Interviewer: The starting design is a 76-residue minibinder: SPEERARRLYRAAFIRFARAAERILERVSDPDERERLLFRAARQARQELREESGGDEAAIRRFMDLVDQFFYLIEQ

Its target is tubulin-specific chaperone A from Portuninae: MSVWFVLLVEKILSSEASCTFPQLQPAKNMSETRLKQLRIKTGVLKRCCKELISYQKEAEQIQEKIKKMQDEGQEVYYIKKQDLLLQETQNVIPDCQKRFNSAFQDLKTLVDEDKSLEESEEYQAASASLQDTSSHVTA

The two are predicted to dock like this:
Amino acid sequence: MSVWFVLLVEKILSSEASCTFPQLQPAKNMSETRLKQLRIKTGVLKRCCKELISYQKEAEQIQEKIKKMQDEGQEVYYIKKQDLLLQETQNVIPDCQKRFNSAFQDLKTLVDEDKSLEESEEYQAASASLQDTSSHVTA
Amino acid sequence: SPEERARRLYRAAFIRFARAAERILERVSDPDERERLLFRAARQARQELREESGGDEAAIRRFMDLVDQFFYLIEQ
């Protein structure tokens, strides 16, 4: 790995050694720590949602392509290759859905537990993200 | 100890992910394709960790925390 990337990895792994940062820190940096948590968890939620929507859309597009290939009378070999790609895409969706649901709950818990930050841009962005993505949550 | 073994496994999985991520960022310039390939690399490393750890959910959660930090930092 390049020197830049090694430094990035070491920074991340060093912060893991204090994986209880918020709980072990004295209270003096608690609001900054909570704001950082909001930023990180909002990013996680948005990425999980984007990934979920992308796989769902890809599966729909492959299904439409298969139907078009069948109507055009293309050979079964080529249609089967598309069907295998569809199966791969569909197999990823349940895991992606589970990770999205977890990310939603994690952020919702933070927002619900700490209303003291309601005026912050981070809290408002987190709340907006929960609202914007809530329709994708499943049981 | 079991805790030390679990730490070695999820840290090793993160390093494997990071090596794949470096190659993706070097070879792929399109931001949307980078993101899609990074998600795939993280999913692969997580699955390998699940197999290596015998389904240790705590280790998997720790690995994903590292991946989440990675994404946070590269997006800054």

How does the binder sit?

Designer: Its first helix lies along the target's N-terminal stretch, from M1 to E16. The second faces a charged patch including the target's R47, K50, E51, D95 and R99. The third reaches from the target's L8 and I12 across to I40, V44 and R47. Every structure and effect here comes from computing and comparing predicted complexes, not from measurement.

Interviewer: The first candidate makes the binder mutations Y72→M and E75→F. The tyrosine hydrogen-bonds to target R39 and rests against I40, while the glutamate pairs with target R47. How does recognition change?

Designer: Predicted recognition worsens sharply, so the starting design stays. No reliable pose emerges. Losing the hydrogen bond and the charge pair may both matter, but their effects can't be separated.

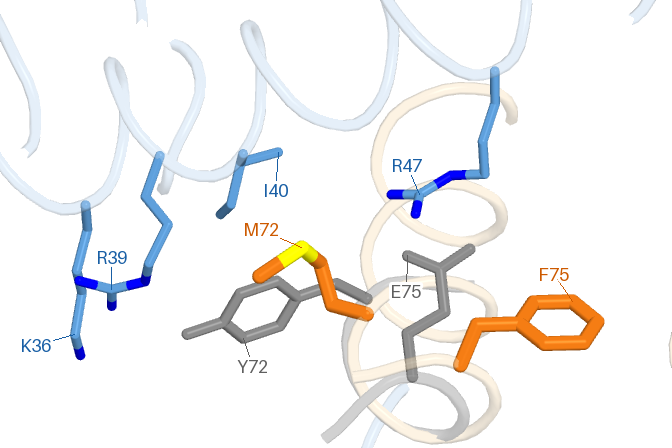
Y72→M and E75→F near target K36, R39, I40 and R47, with old side chains gray, new ones orange and target residues blue. Dashes in these pictures mark polar contacts in a single prediction; the text counts only contacts that most of the models share.

Interviewer: Verdict on F39→L with D65→R? The phenylalanine lies against target R47 and E51, and the aspartate has no steady partner.

Designer: Beneficial in the prediction, and this becomes the running best. The leucine keeps target R47 but leaves E51, and the new arginine finds no lasting contact. Binder Y72 gains contact with target K36 and loses its hydrogen bond to R39. These contacts don't clearly explain the gain.

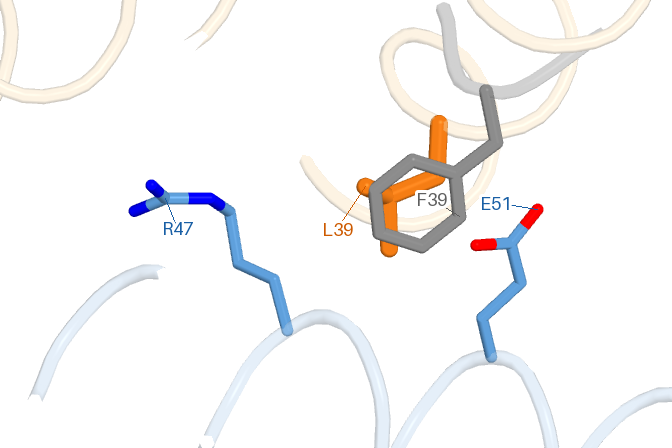
F39→L beside target R47 and E51.

Interviewer: True or false: E75→G, at the glutamate paired with target R47, makes a weaker binder.

Designer: True, it is predicted to be weaker, and is dropped. Glycine makes no steady contact. The lost salt bridge is the likely cost, though glycine can also loosen a helix.

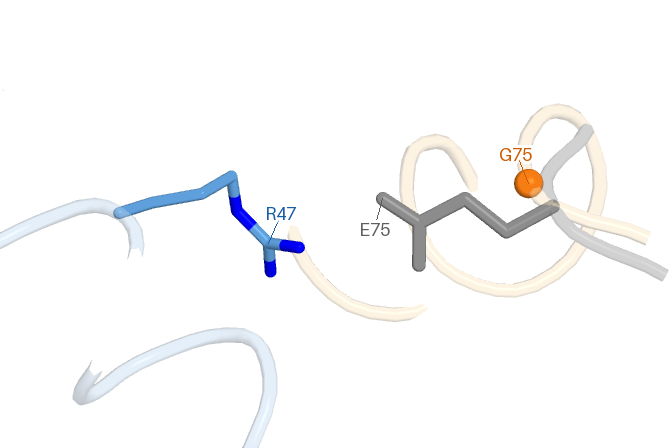
E75→G beside target R47.

Interviewer: Suppose someone swaps in M64→D, where the methionine has no stable hold on the target. Is that an upgrade?

Designer: Yes, a predicted upgrade, and it carries forward. The aspartate forms a salt bridge with target R99. Binder R43 now pairs with target E51 and D95, nears R99 and loses its hydrogen bond to Y55, while binder R46 gives up target D95. The added negative charge probably eases this crowding of arginines.

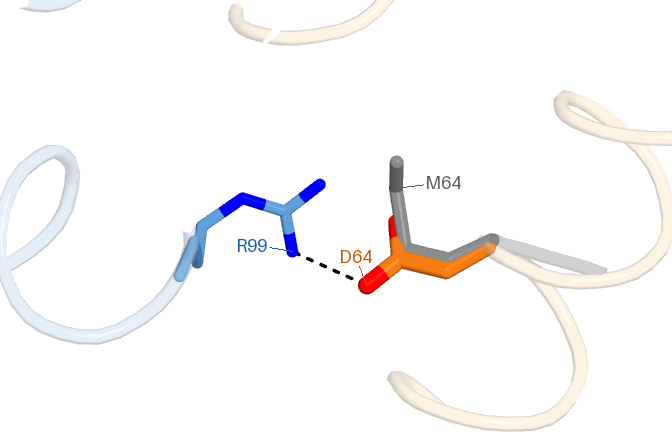
M64→D beside target R99.

Interviewer: In that design, binder R40 forms a salt bridge with target E58. What does R40→K do to affinity?

Designer: Nothing meaningful; predicted affinity holds steady, and the running best stands. Lysine keeps the charge but not the contact, suggesting that this bridge contributes little.

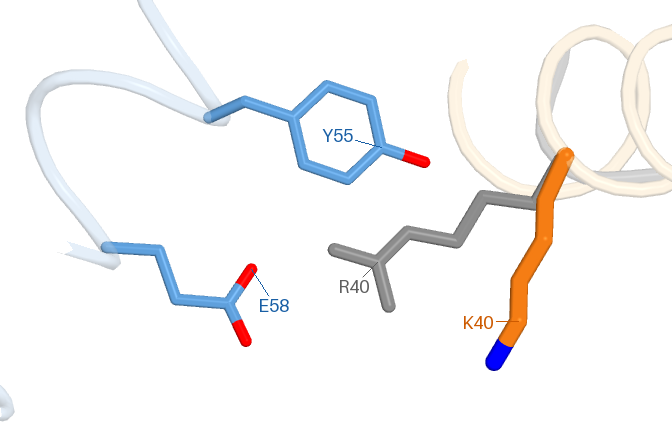
R40→K near target Y55 and E58.

Interviewer: Characterise A12→G combined with R40→K. The alanine has no regular target contact, and the arginine again starts out paired with target E58.

Designer: Neutral: modelled binding is about the same, and the pair isn't adopted. Neither new residue engages the target steadily, so both changes appear tolerable.

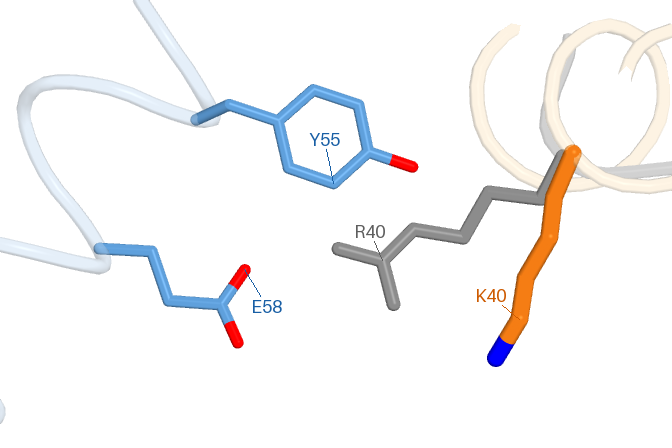
The R40→K mutation of this pair, with target Y55 and E58.

Interviewer: Next come R7→H, Y10→N and F71→Q. The arginine pairs with target E16, the tyrosine hydrogen-bonds to it, and the phenylalanine leans on target R47. What happens to recognition?

Designer: It is predicted to worsen greatly, so none is kept. The histidine and asparagine let go of the target, while the glutamine touches and hydrogen-bonds to R47. Binder R11 shifts from target L13 and E16 to E10, and binder I15 leaves L13. Although binder R65 picks up E16, the disturbed first helix plausibly outweighs the new contacts.

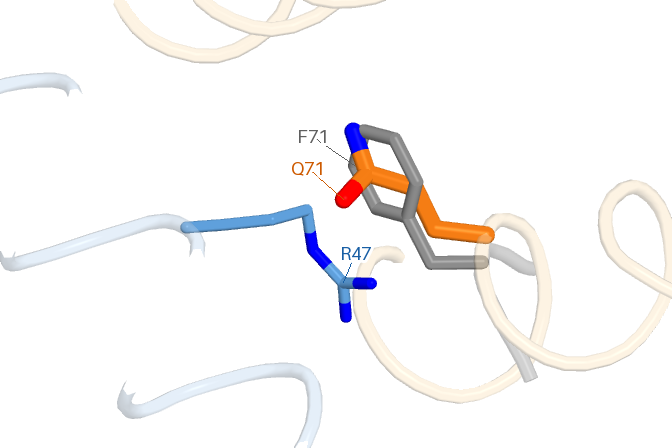
F71→Q beside target R47.

Interviewer: Your verdict on R46→Q with D68→V? The arginine sits against target R99 despite their like charges, and the aspartate touches target V44.

Designer: Strongly detrimental, as computed, and both are discarded. The binder has no dependable placement, so I can't describe new contacts. Removing a repulsion and offering valine a hydrophobic neighbour sound attractive, yet at least one of these changes is costly here.

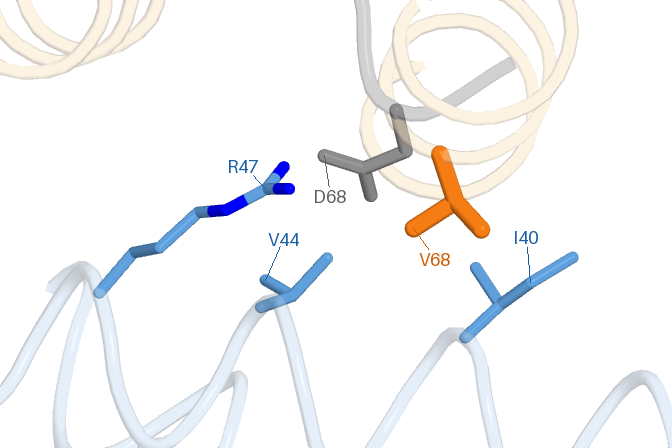
D68→V with target I40, V44 and R47.

Interviewer: True or false: L39→F with R43→K weakens binding. The leucine touches target R47; the arginine bridges target E51 and D95 and lies against Y55 and V92.

Designer: True, predicted binding weakens, and the running best stays. The restored phenylalanine contacts target K50 and E51, with a backbone hydrogen bond to Y55. Lysine keeps Y55 and V92 but loses the salt bridges. Arginine's broad charged tip probably spans those acids better, though the phenylalanine may share the blame.

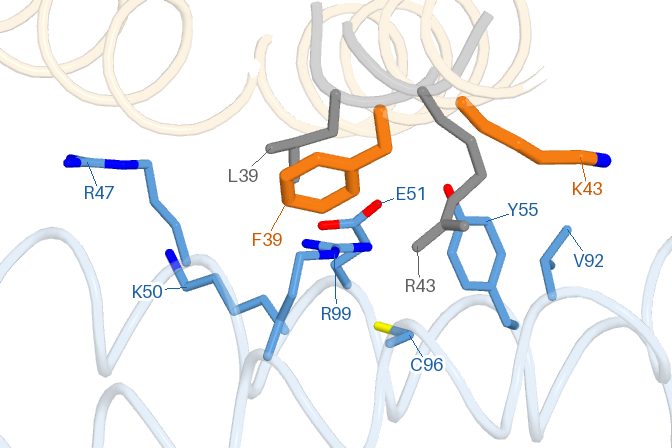
R43→K and L39→F amid target R47, K50, E51, Y55, V92, C96 and R99.

Interviewer: Suppose R43→K comes instead with A21→L, at an alanine that only grazes target F5. An upgrade?

Designer: No, a large predicted downgrade, also set aside. The leucine settles against F5, but lysine again lacks the salt bridges. Binder F14, E22 and D64 also lose interactions with target V9, S2 and R99, respectively. Suspicion of the lysine grows, although the bulkier leucine could be displacing the first helix.

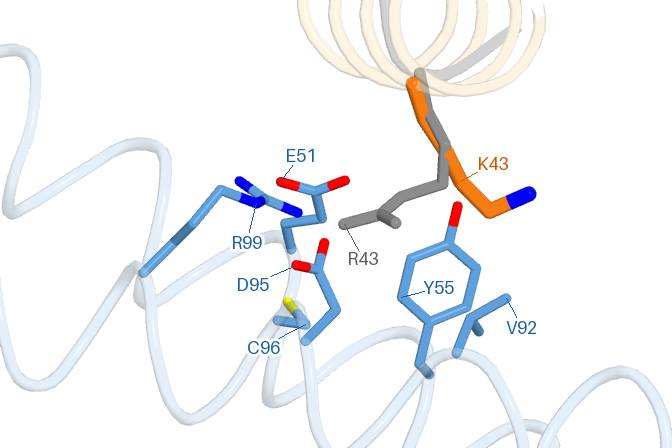
R43→K amid target E51, Y55, V92, D95, C96 and R99.

Interviewer: What do L25→K and Y72→M do to affinity? The leucine now just brushes target F5, and the tyrosine lies across target K36, R39 and I40.

Designer: They lower predicted affinity and aren't retained. Lysine skims target W4, methionine holds only I40, and binder D64 loses its bridge to target R99. A flexible chain may cover that surface less well than a ring, but the methionine isn't tested alone.

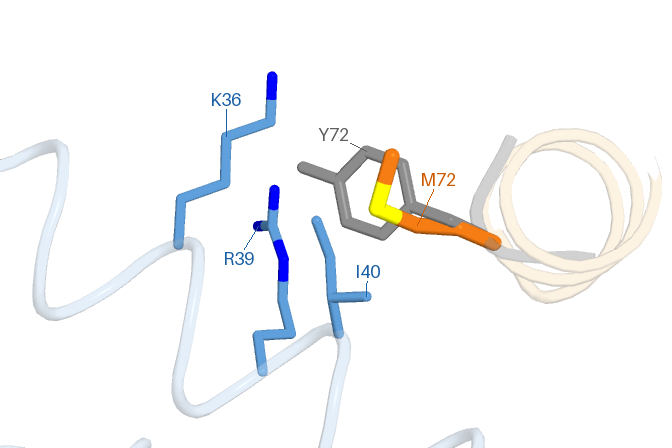
Y72→M beside target K36, R39 and I40.

Interviewer: Characterise R36→L, R40→K and L73→E together. Binder R36 has no steady partner, R40 pairs with target E58, and the leucine at 73 touches target L8 and I12.

Designer: Favourable: predicted binding improves, and all three enter the running best. Binder L36 nestles against target K50 and S54, while K40 only brushes target Y55. Binder E73 keeps the old contacts and adds a salt bridge to target K11. Binder D32 also pairs with target K50, and binder L39 regains E51. Since R40→K alone is neutral, the gain probably comes from one or both of its companions.

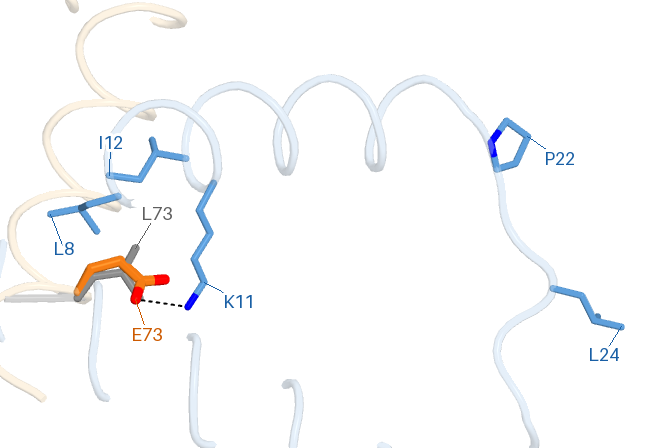
L73→E with target L8, K11, I12, P22 and L24.

Interviewer: How do R46→Q, D68→F and Q76→M alter recognition? The original residues touch target R99, V44 and, faintly, R39, respectively.

Designer: Recognition is predicted to be far worse, so they are left behind. There is no trustworthy pose to interpret. Both candidates that change binder R46 and D68 together fare badly, but neither shows which position matters more.

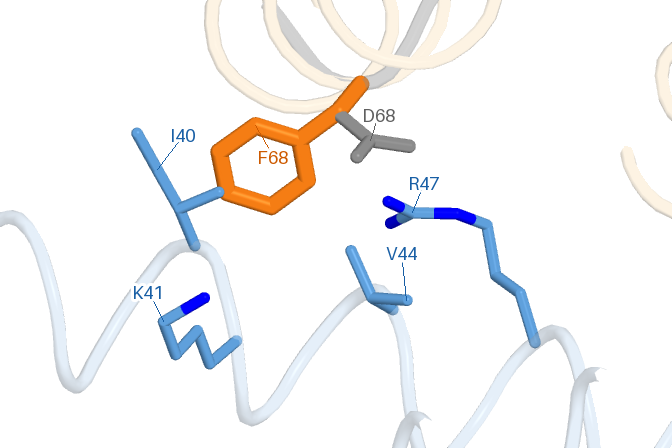
D68→F laid onto the earlier design's pose, with target I40, K41, V44 and R47.

Interviewer: Verdict on R19→E, R62→G and Q69→L? Binder R19 touches target M1, R62 hardly reaches target E16, and Q69 rests on target I12.

Designer: Neutral in the prediction, leaving the running best unchanged. Each replacement keeps its predecessor's contact. Binder R65 gains a bridge to target E16, while binder F14 and L66 lose target V9 and L13, respectively. These positions may be tolerant, or gains and losses may cancel.

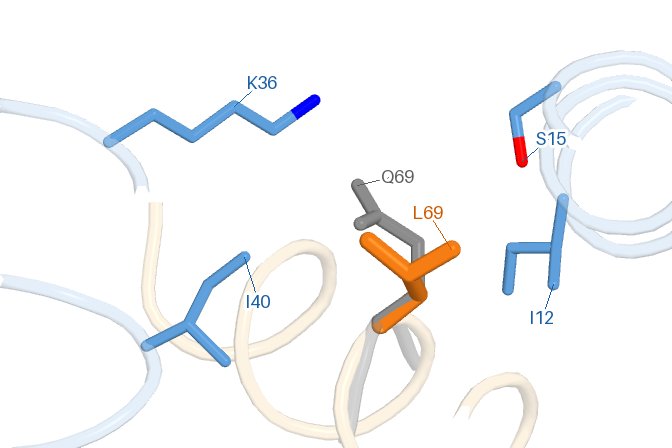
Q69→L with target I12, S15, K36 and I40.

Interviewer: True or false: F71→Y, at the ring lying against target R47, makes a weaker binder.

Designer: True, it is predicted to be much weaker, so phenylalanine stays. Tyrosine still touches R47, but binder E35 shifts its packing from target R47 to K50, binder R46 stops resting on target R99, and binder D64 loses its bridge there. The added hydroxyl may force a shift that spreads across the interface.

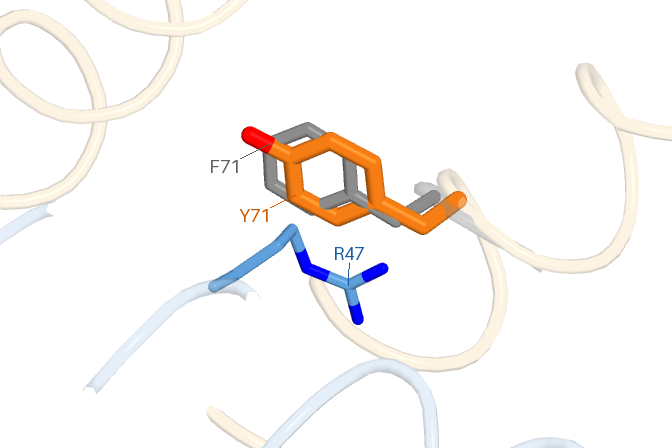
F71→Y beside target R47.

Interviewer: Suppose someone swaps in I15→V and Y72→V. The isoleucine contacts target L13, and the tyrosine covers target K36, R39 and I40. Is that an upgrade?

Designer: No, a predicted downgrade, and neither is kept. Binder V15 only skims target V9 and L13, and V72 scarcely reaches target I40, although binder L25 moves against target F5. The valines are probably too short at one or both sites.

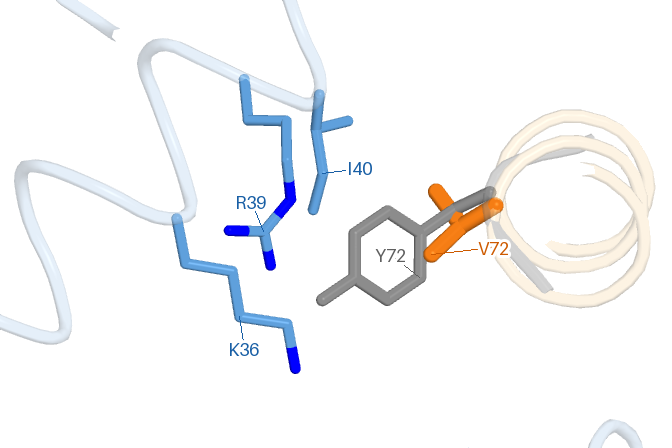
Y72→V beside target K36, R39 and I40.

Interviewer: Which design comes out best overall?

Designer: The one carrying R36→L, F39→L, R40→K, M64→D, D65→R and L73→E. It is predicted to bind far better than the start, with a confidently modelled interface. Its sequence is: SPEERARRLYRAAFIRFARAAERILERVSDPDERELLLLKAARQARQELREESGGDEAAIRRFDRLVDQFFYEIEQ

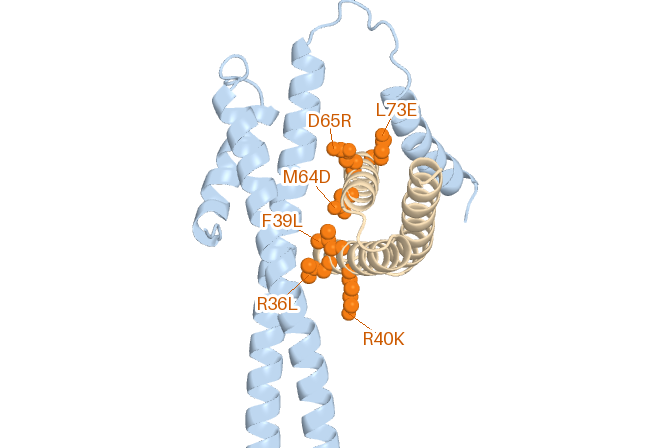
The whole final complex, target pale blue and binder pale orange, with side chains that differ from the start as orange spheres.

Interviewer: So what does this target want from a binder?

Designer: The predictions favour hydrophobic cover for the target's F5, L8, V9, I12 and L13, supplied by binder F14, I15, L66 and F70. Polar partners line the edges: binder Y10 and R11 for target E16, binder E22 for target S2, and binder E73 for target K11.

Across the charged patch, they favour acids at binder positions 64 and 75, facing target R99 and R47, each supported by a single mutation. So is phenylalanine over tyrosine at 71. Combined mutations suggest, less firmly, arginine at 43, leucines at 36 and 39, and a broad aromatic side chain at 72. Binder position 40 accepts arginine or lysine.

The predictions argue against stripping away the first helix's partners for target E16, shrinking binder I15 and Y72 together, or replacing binder R46 and D68 together. Even conservative mutations deserve caution around the charged patch, where a residue can keep its own contact while salt bridges elsewhere come apart.